# Fitting a helical minibinder to YgiN

The site on the *Kribbella* quinol monooxygenase YgiN posed a problem of mixed chemistry. Nonpolar side chains from its helices and strands lay beside acidic, basic and amide groups, so a binder had to cover a greasy surface while leaving polar neighbors with water or new partners.

Target sequence: MSVLMTLRVTGDPTAIEKMGADNGALFKGVIADASSRGLISHHFYGSETEVLVVDEWPDEAAFQAFFESSGPQIEQIMSAAGVTAQPAVEFWRPLEVGDEVG

Starting 84-residue minibinder: SSPSDDEALRRIYRMYRSGAEVYMIAAIENGGFDDEEAKRKARREMRRRLKAEGYSDEEIEEAARFFDEYVAKNPVLGILLTLL

In silico complex, binder last:
């Protein structure tokens, strides 16, 4: 059964949009690499102060295999840079409520 | 896009992911993202890593400009790049 992963990071959503606009090939590469690993869907959302990534993976292990190569270094970087909101990675199972649209 | 185009695109992402990781760690270890000497050392370590991984000088210099423009100015972008 697929799982939804949410990744929440404190940051400026406009900066993400600008990076995407100015670096199209880079982001196409992100999509191609993730798709080769089984990514089902990938979306960015923003609030005033946060960026939310919403990904659908075939299972949690597929994402964890992708994540483990960089996790310790990222935690080190966030701590030293004074970023107080850590990447909050959470997994969610689909619920069968009967009210889905789309 | 064709399979060969997808592979070329994945290669670009892998270069930037690998380079961002090294750049950010080196900058932090040597004074942080606001320190010009730390950034100079971060670029040097990133260049060394990417050259060892087989990327061309032209690709590496383009990546160096990207890291200075985006990652050094907003480290959360580098973090997101390594998590995607």
């Amino acid at each position: 059964m697929s799982v939804l992963m949410t990744l929440r990071v404190t940051g400026d959503p406009t900066a993400i949009e600008k990076m995407g606009a100015d670096n199209g090939a880079l982001f196409k590469g992100v999509i191609a690499d993730a798709s080769s690993r089984g990514l089902i869907s990938h979306h960015f959302y923003g609030s005033e102060t946060e960026v939310l990534v919403v990904d659908e993976w075939p299972d949690e292990a597929a994402f964890q295999a992708f994540f483990e190569s960089s996790g310790p270094q990222i935690e080190q970087i966030m701590s030293a840079a004074g970023v107080t909101a850590q990447p909050a990675v959470e997994f969610w199972r689909p619920l069968e409520v009967g009210d889905e649209v789309g | 896009s064709s399979p060969s185009d997808d592979e070329a695109l994945r290669r670009i992402y892998r270069m930037y992911r690998s380079g961002a990781e090294v750049y950010m760690i080196a900058a932090i270890e040597n004074g942080g993202f606001d320190d010009e000497e730390a950034k100079r050392k971060a670029r040097r370590e990133m260049r060394r890593r990417l050259k060892a991984e087989g990327y061309s000088d032209e690709e590496i210099e383009e990546a160096a400009r990207f890291f200075d423009e985006y990652v050094a100015k907003n480290p959360v972008l580098g973090i997101l790049l390594t998590l995607l």

All structures and binding outcomes were computed rather than measured. The starting binder met the target through helices 1, 3 and 4 and its terminal residue. Each variant was ranked against the parent, meaning the best design up to that point.

## Variant 1

L9K/V76R/L81H sent computed binding sharply down. In the parent, binder Leu9 lay against target Ala25 and Lys28, while Val76 and Leu81 of binder helix 4 met target Val9 and Leu26, respectively. The variant could not be placed reliably. Charged or polar groups probably suited these largely nonpolar contacts poorly.

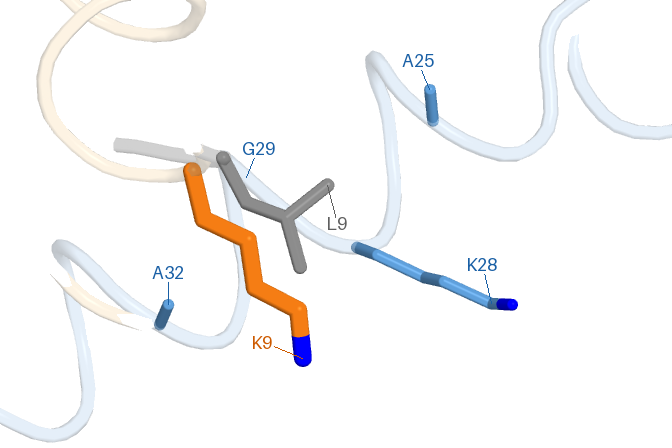
L9K laid onto the parent's pose, with the old side chain gray, the new one orange, and target Ala25, Lys28, Gly29 and Ala32 blue. The close-ups each come from a single predicted structure, whose polar contacts are dashed; the text goes by what most predictions agree on, which may be fewer bonds.

## Variant 2

M24F/Y70H/L83F was predicted to be deleterious. Binder Met24 had touched target Ile77, binder Tyr70 had hydrogen-bonded to target Asp22 and Asn23, and binder Leu83 had nestled among target Leu7, Phe67, Ile74 and Pro87. No dependable complex emerged, so crowding by the rigid phenyl rings and loss of the hydrogen bonds remained conjectures.

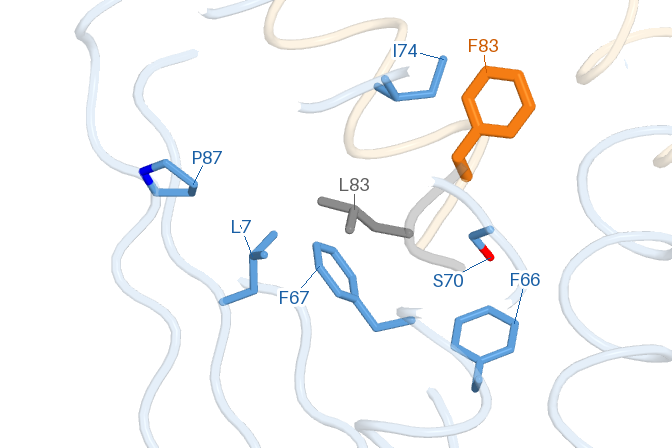
L83F among target Leu7, Phe67, Ile74 and Pro87.

## Variant 3

Y13V/Y16W/E29Y, all in binder helix 1, was computed to be strongly unfavorable. Binder Tyr13 had spanned target Leu26, Gly29, Val30 and Asp33. Binder Tyr16 had also met target Leu26, whereas binder Glu29 only grazed target Gln76. The new binding geometry was uncertain, but valine seemed unlikely to cover as much surface as a tyrosine ring.

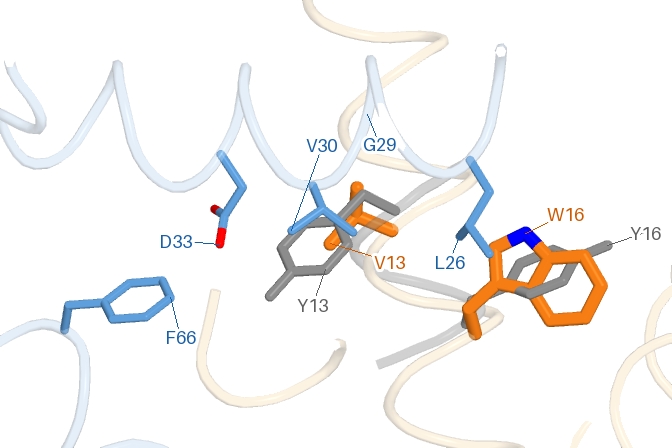
Y13V/Y16W beside target Leu26, Gly29, Val30 and Asp33.

## Variant 4

With L9Q/I28V/L84I, computed binding went up. Binder Gln9 kept target Lys28 but lost Ala25, binder Val28 kept target Ala80 but lost Ile77, and the binder's terminal Ile84 kept target Val30 and Val53 but lost Phe44. Although binder Phe33 gained target Ala81, the contacts did not readily explain the improvement. This variant became the parent.

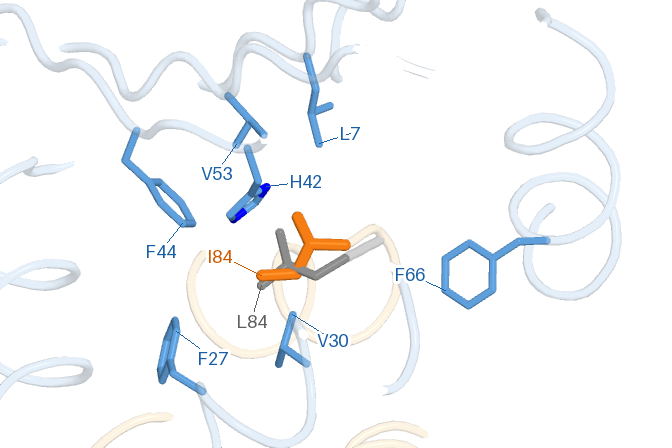
L84I near target Val30, His42, Phe44 and Val53.

## Variant 5

E21L/I25Q was predicted to be beneficial, and both replacements were carried forward. In binder helix 1, Glu21 had scarcely reached the target, but Leu21 rested against target Gln73 and Ile74 and made a backbone hydrogen bond with Gln73. Binder Gln25 retained target Gln73 while losing Ile77. The pair plausibly matched the surface better, putting a hydrocarbon beside an isoleucine and an amide beside an amide.

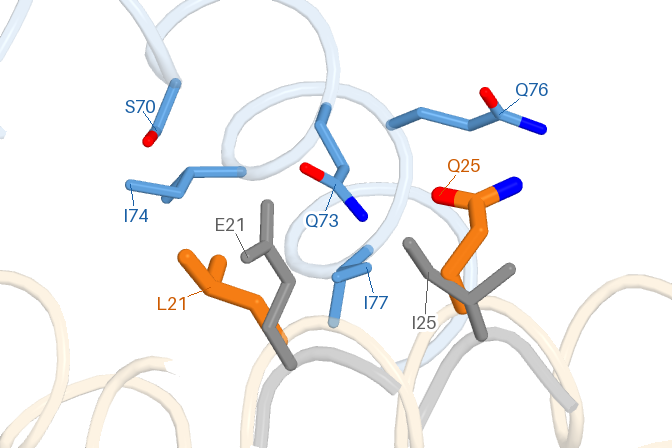
E21L/I25Q facing target Gln73, Ile74 and Ile77.

## Variant 6

R10K/I79L/I84V lowered computed binding greatly. Binder positions 10 and 79 kept their partners. Binder Val84, however, held only target Val30 and His42, losing the strand residues Phe44 and Val53, and binder Leu80 lost target Leu7. Valine may have been too short for this recess, though its effect was not isolated.

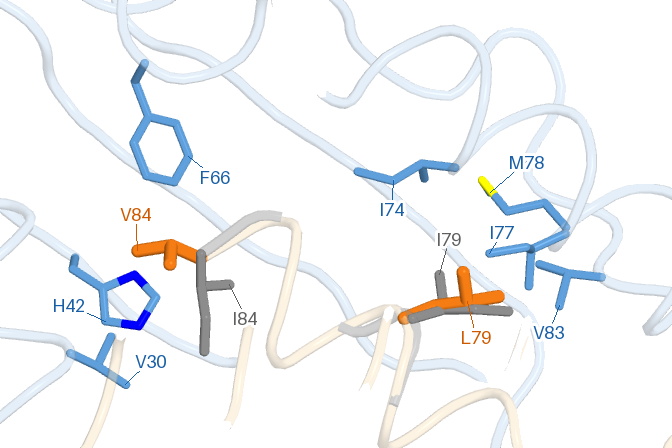
I84V/I79L with target Val30, His42, Ile77 and Met78.

## Variant 7

Y13T/R17K/Y70A was predicted to be highly deleterious. The parent's Tyr13 had covered target Gly29, Val30 and Asp33, its Arg17 had touched target Phe66, and its Tyr70 had engaged target Met19, Asp22 and Asn23. The variant found no convincing orientation, perhaps because removing both rings took support from two binder helices at once.

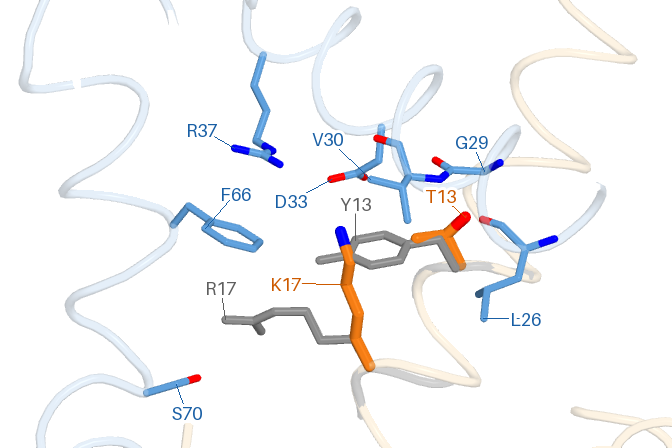
Y13T/R17K laid onto the parent's pose near target Gly29, Val30, Asp33 and Phe66.

## Variant 8

For Y16F/F33I, the computed effect was very unfavorable. Binder Phe16 still touched target Leu26 without the hydroxyl, and the replacement at binder loop position 33 removed only a glancing contact with target Ala81. Farther away, binder Leu80 lost target Leu7 and Val51. The local contacts did not account for so large a decline.

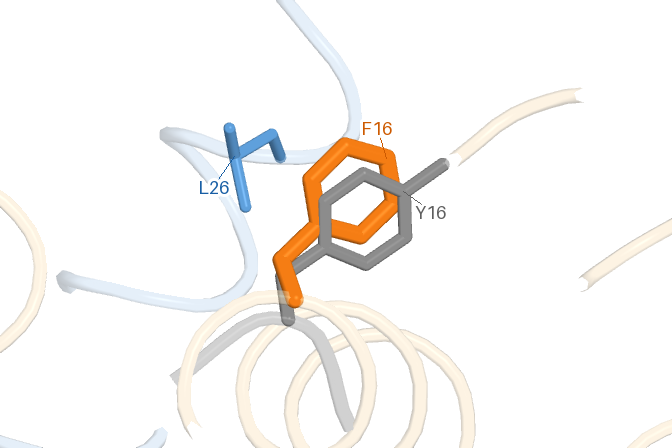
Y16F beside target Leu26.

## Variant 9

M24L/Y70H/T82I brought computed binding down. Binder Leu24 preserved the contact with target Ile77, and binder Ile82 settled against target Ile74. His70 in binder helix 3 stayed on target Met19 but lacked tyrosine's hydrogen bonds to target Asp22 and Asn23. The shorter ring's inability to reach those partners was a plausible contributor.

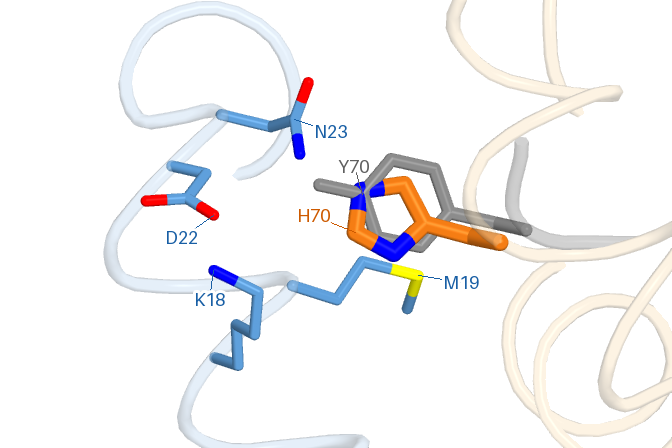
Y70H near target Met19, Asp22 and Asn23.

## Variant 10

R14H/R49A/I84L was computed to be favorable. Binder His14 hydrogen-bonded to target Asp33, which arginine had only brushed. Restored binder Leu84 lay against target Val30, Phe44 and Val53 and made a backbone hydrogen bond with target Arg37. Position 49, in binder helix 2, had no persistent target contact before or after. Binder Gln25 also gained a hydrogen bond to target Gln73. Better polar pairing may have helped, and all three replacements entered the parent.

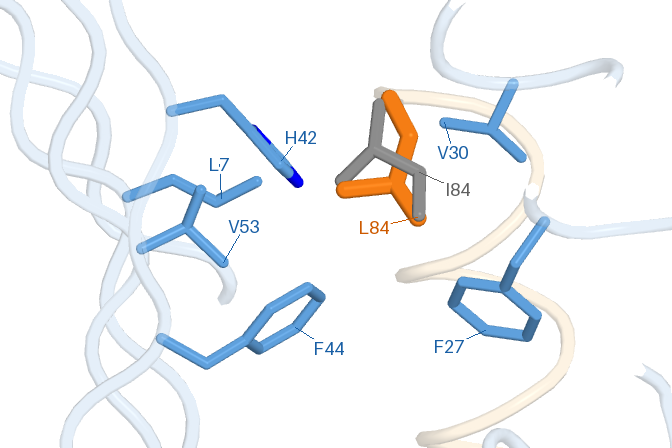
I84L among target Val30, His42, Phe44 and Val53.

## Variant 11

Computed binding went down with H14K/L21W/L84W. Binder Lys14 formed a salt bridge with target Asp33, and binder Trp21 spread across target Phe66, Ser70, Gln73, Ile74 and Ile77. Binder Trp84 hydrogen-bonded to target Asp55 but lost Phe44. Meanwhile, binder Arg17 left target Phe66 and Ser70 to pair with Asp33, close to the like charge of target Arg37. The bulky rings may have won their contacts by disturbing better ones.

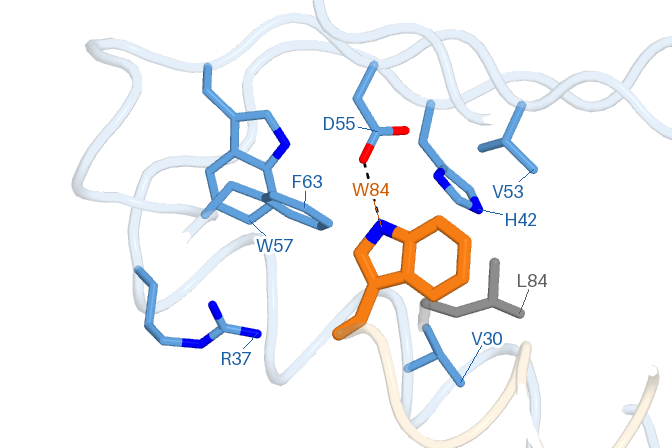
L84W with target Val30, Arg37, His42, Val53 and Asp55.

## Variant 12

H14K/M24F was predicted to be severely deleterious. It altered the histidine bonded to target Asp33 and the methionine resting on target Ile77, and gave no trustworthy complex. Variant 2, which also carried binder Phe24, had likewise lacked one, suggesting that a rigid ring fitted poorly in place of flexible methionine.

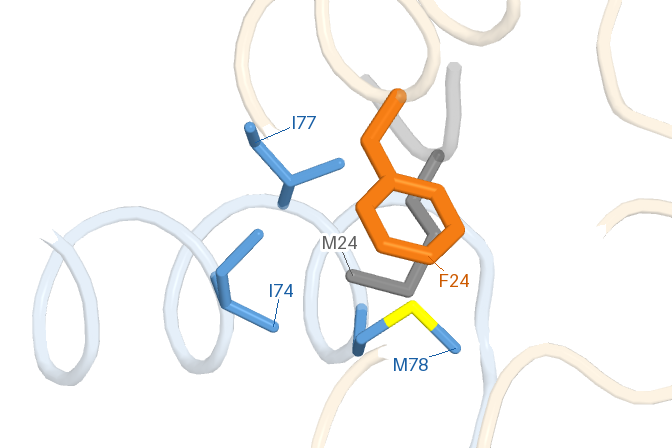
M24F facing target Ile74, Ile77 and Met78.

## Variant 13

Y16R/L21N drove computed binding steeply down. Binder Arg16 still reached target Leu26, but binder Asn21 gave up target Gln73 and Ile74 and merely skimmed Ser70. Nearby, binder Gln25 lost its hydrogen bond. Both replacements put more polar groups near hydrophobic target residues, a likely cost.

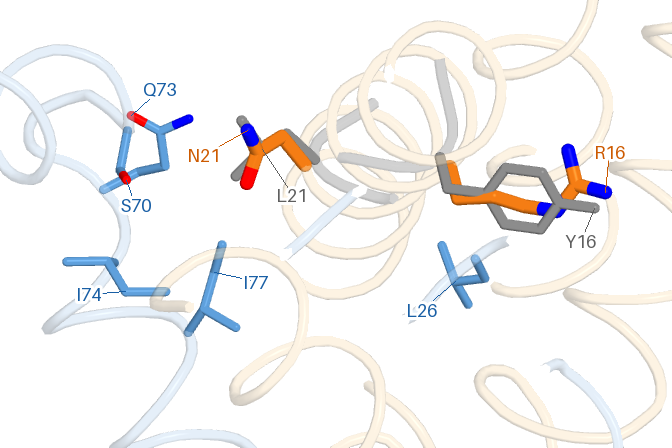
L21N/Y16R with target Leu26, Ser70, Gln73 and Ile74.

## Variant 14

R17S/E69M was computed to be highly unfavorable. Binder Arg17 had leaned on target Phe66 and hydrogen-bonded to Ser70, and serine did neither. Binder Met69 lost only a marginal contact with target Lys18. Hydrogen bonds from binder His14 and Gln25 also vanished, so the long arginine may have helped to seat helix 1.

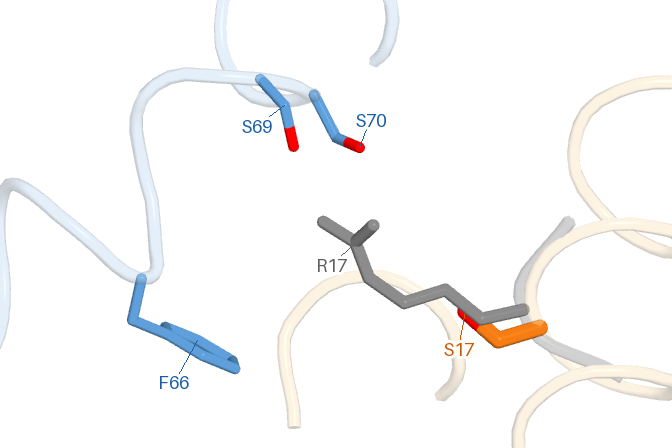
R17S opposite target Phe66, Ser69 and Ser70.

## Variant 15

Q9L/R17K/K73P produced a large drop in computed binding. Binder Leu9 regained target Ala25, and binder Lys17 hydrogen-bonded to target Ser69 and Ser70 but left Phe66. Binder Gln25 and Leu84 lost their hydrogen bonds. Lysine may have been a poor substitute for arginine's flat guanidinium group, or binder Pro73, despite having no lasting target contact, may have strained the loop before helix 4.

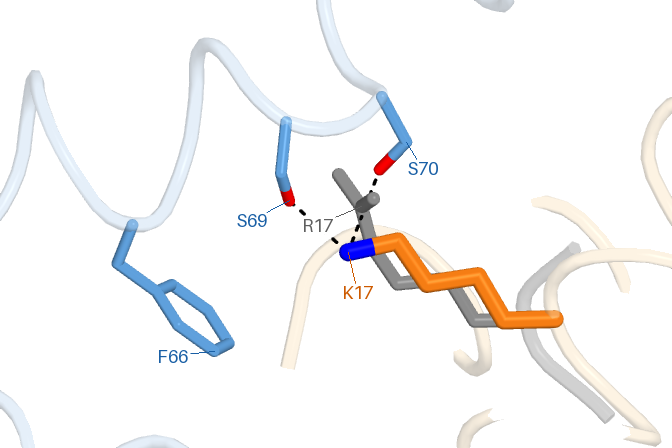
R17K beside target Phe66, Ser69 and Ser70.

## Variant 16

R10T/Y13I was predicted to be strongly deleterious. Binder Arg10 had stretched along target Ala32, Asp33 and Ser36, whereas threonine hardly reached Asp33. Binder Ile13 kept target Gly29 and Val30 but lost Asp33, as did binder His14. The shorter, β-branched side chains probably covered this target helix less well, and such residues are also often less suited to helices.

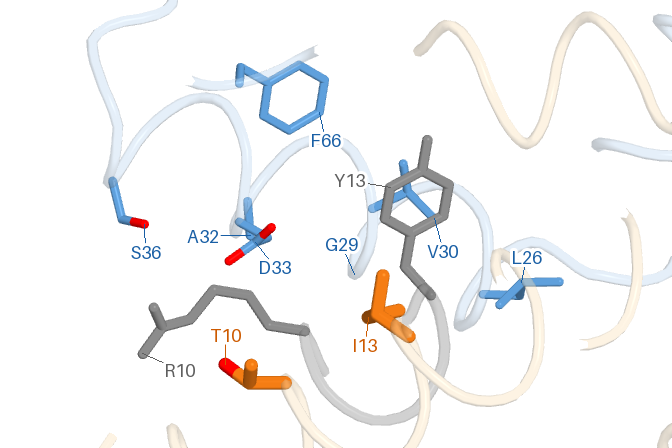
Y13I/R10T along target Gly29, Val30, Ala32, Asp33 and Ser36.

## The resulting design

Variant 10 ranked highest, with computed binding far above that of the start. Its net replacements were L9Q/R14H/E21L/I25Q/I28V/R49A.

Final sequence: SSPSDDEAQRRIYHMYRSGALVYMQAAVENGGFDDEEAKRKARREMRRALKAEGYSDEEIEEAARFFDEYVAKNPVLGILLTLL

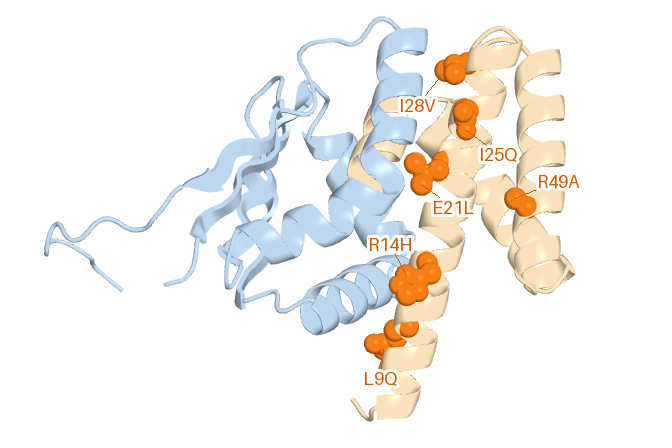
The final complex, with the target pale blue, the binder pale orange and side chains that differ from the start as orange spheres.

Because replacements always came in groups, preferences at single positions were inferred. The predictions favored an aliphatic face on binder helix 4, where Val76, Leu77, Ile79, Leu80, Leu81 and Leu83 covered nonpolar target residues. At binder position 84, leucine or isoleucine reached target Val30 and Val53 in the favored designs. Binder Leu21 and flexible Met24 suited target Ile74 and Ile77.

Around this core, the predictions favored tyrosines at binder positions 13, 16 and 70, a long arginine at 10, and polar groups with specific partners: binder His14 with target Asp33, binder Arg17 with target Ser70, and binder Gln25 with target Gln73. They disfavored variants that put charge on the nonpolar face, shortened the tyrosines or the arginines at binder positions 10 and 17, reduced position 84 to valine, or introduced large rings at 21, 24, 83 or 84.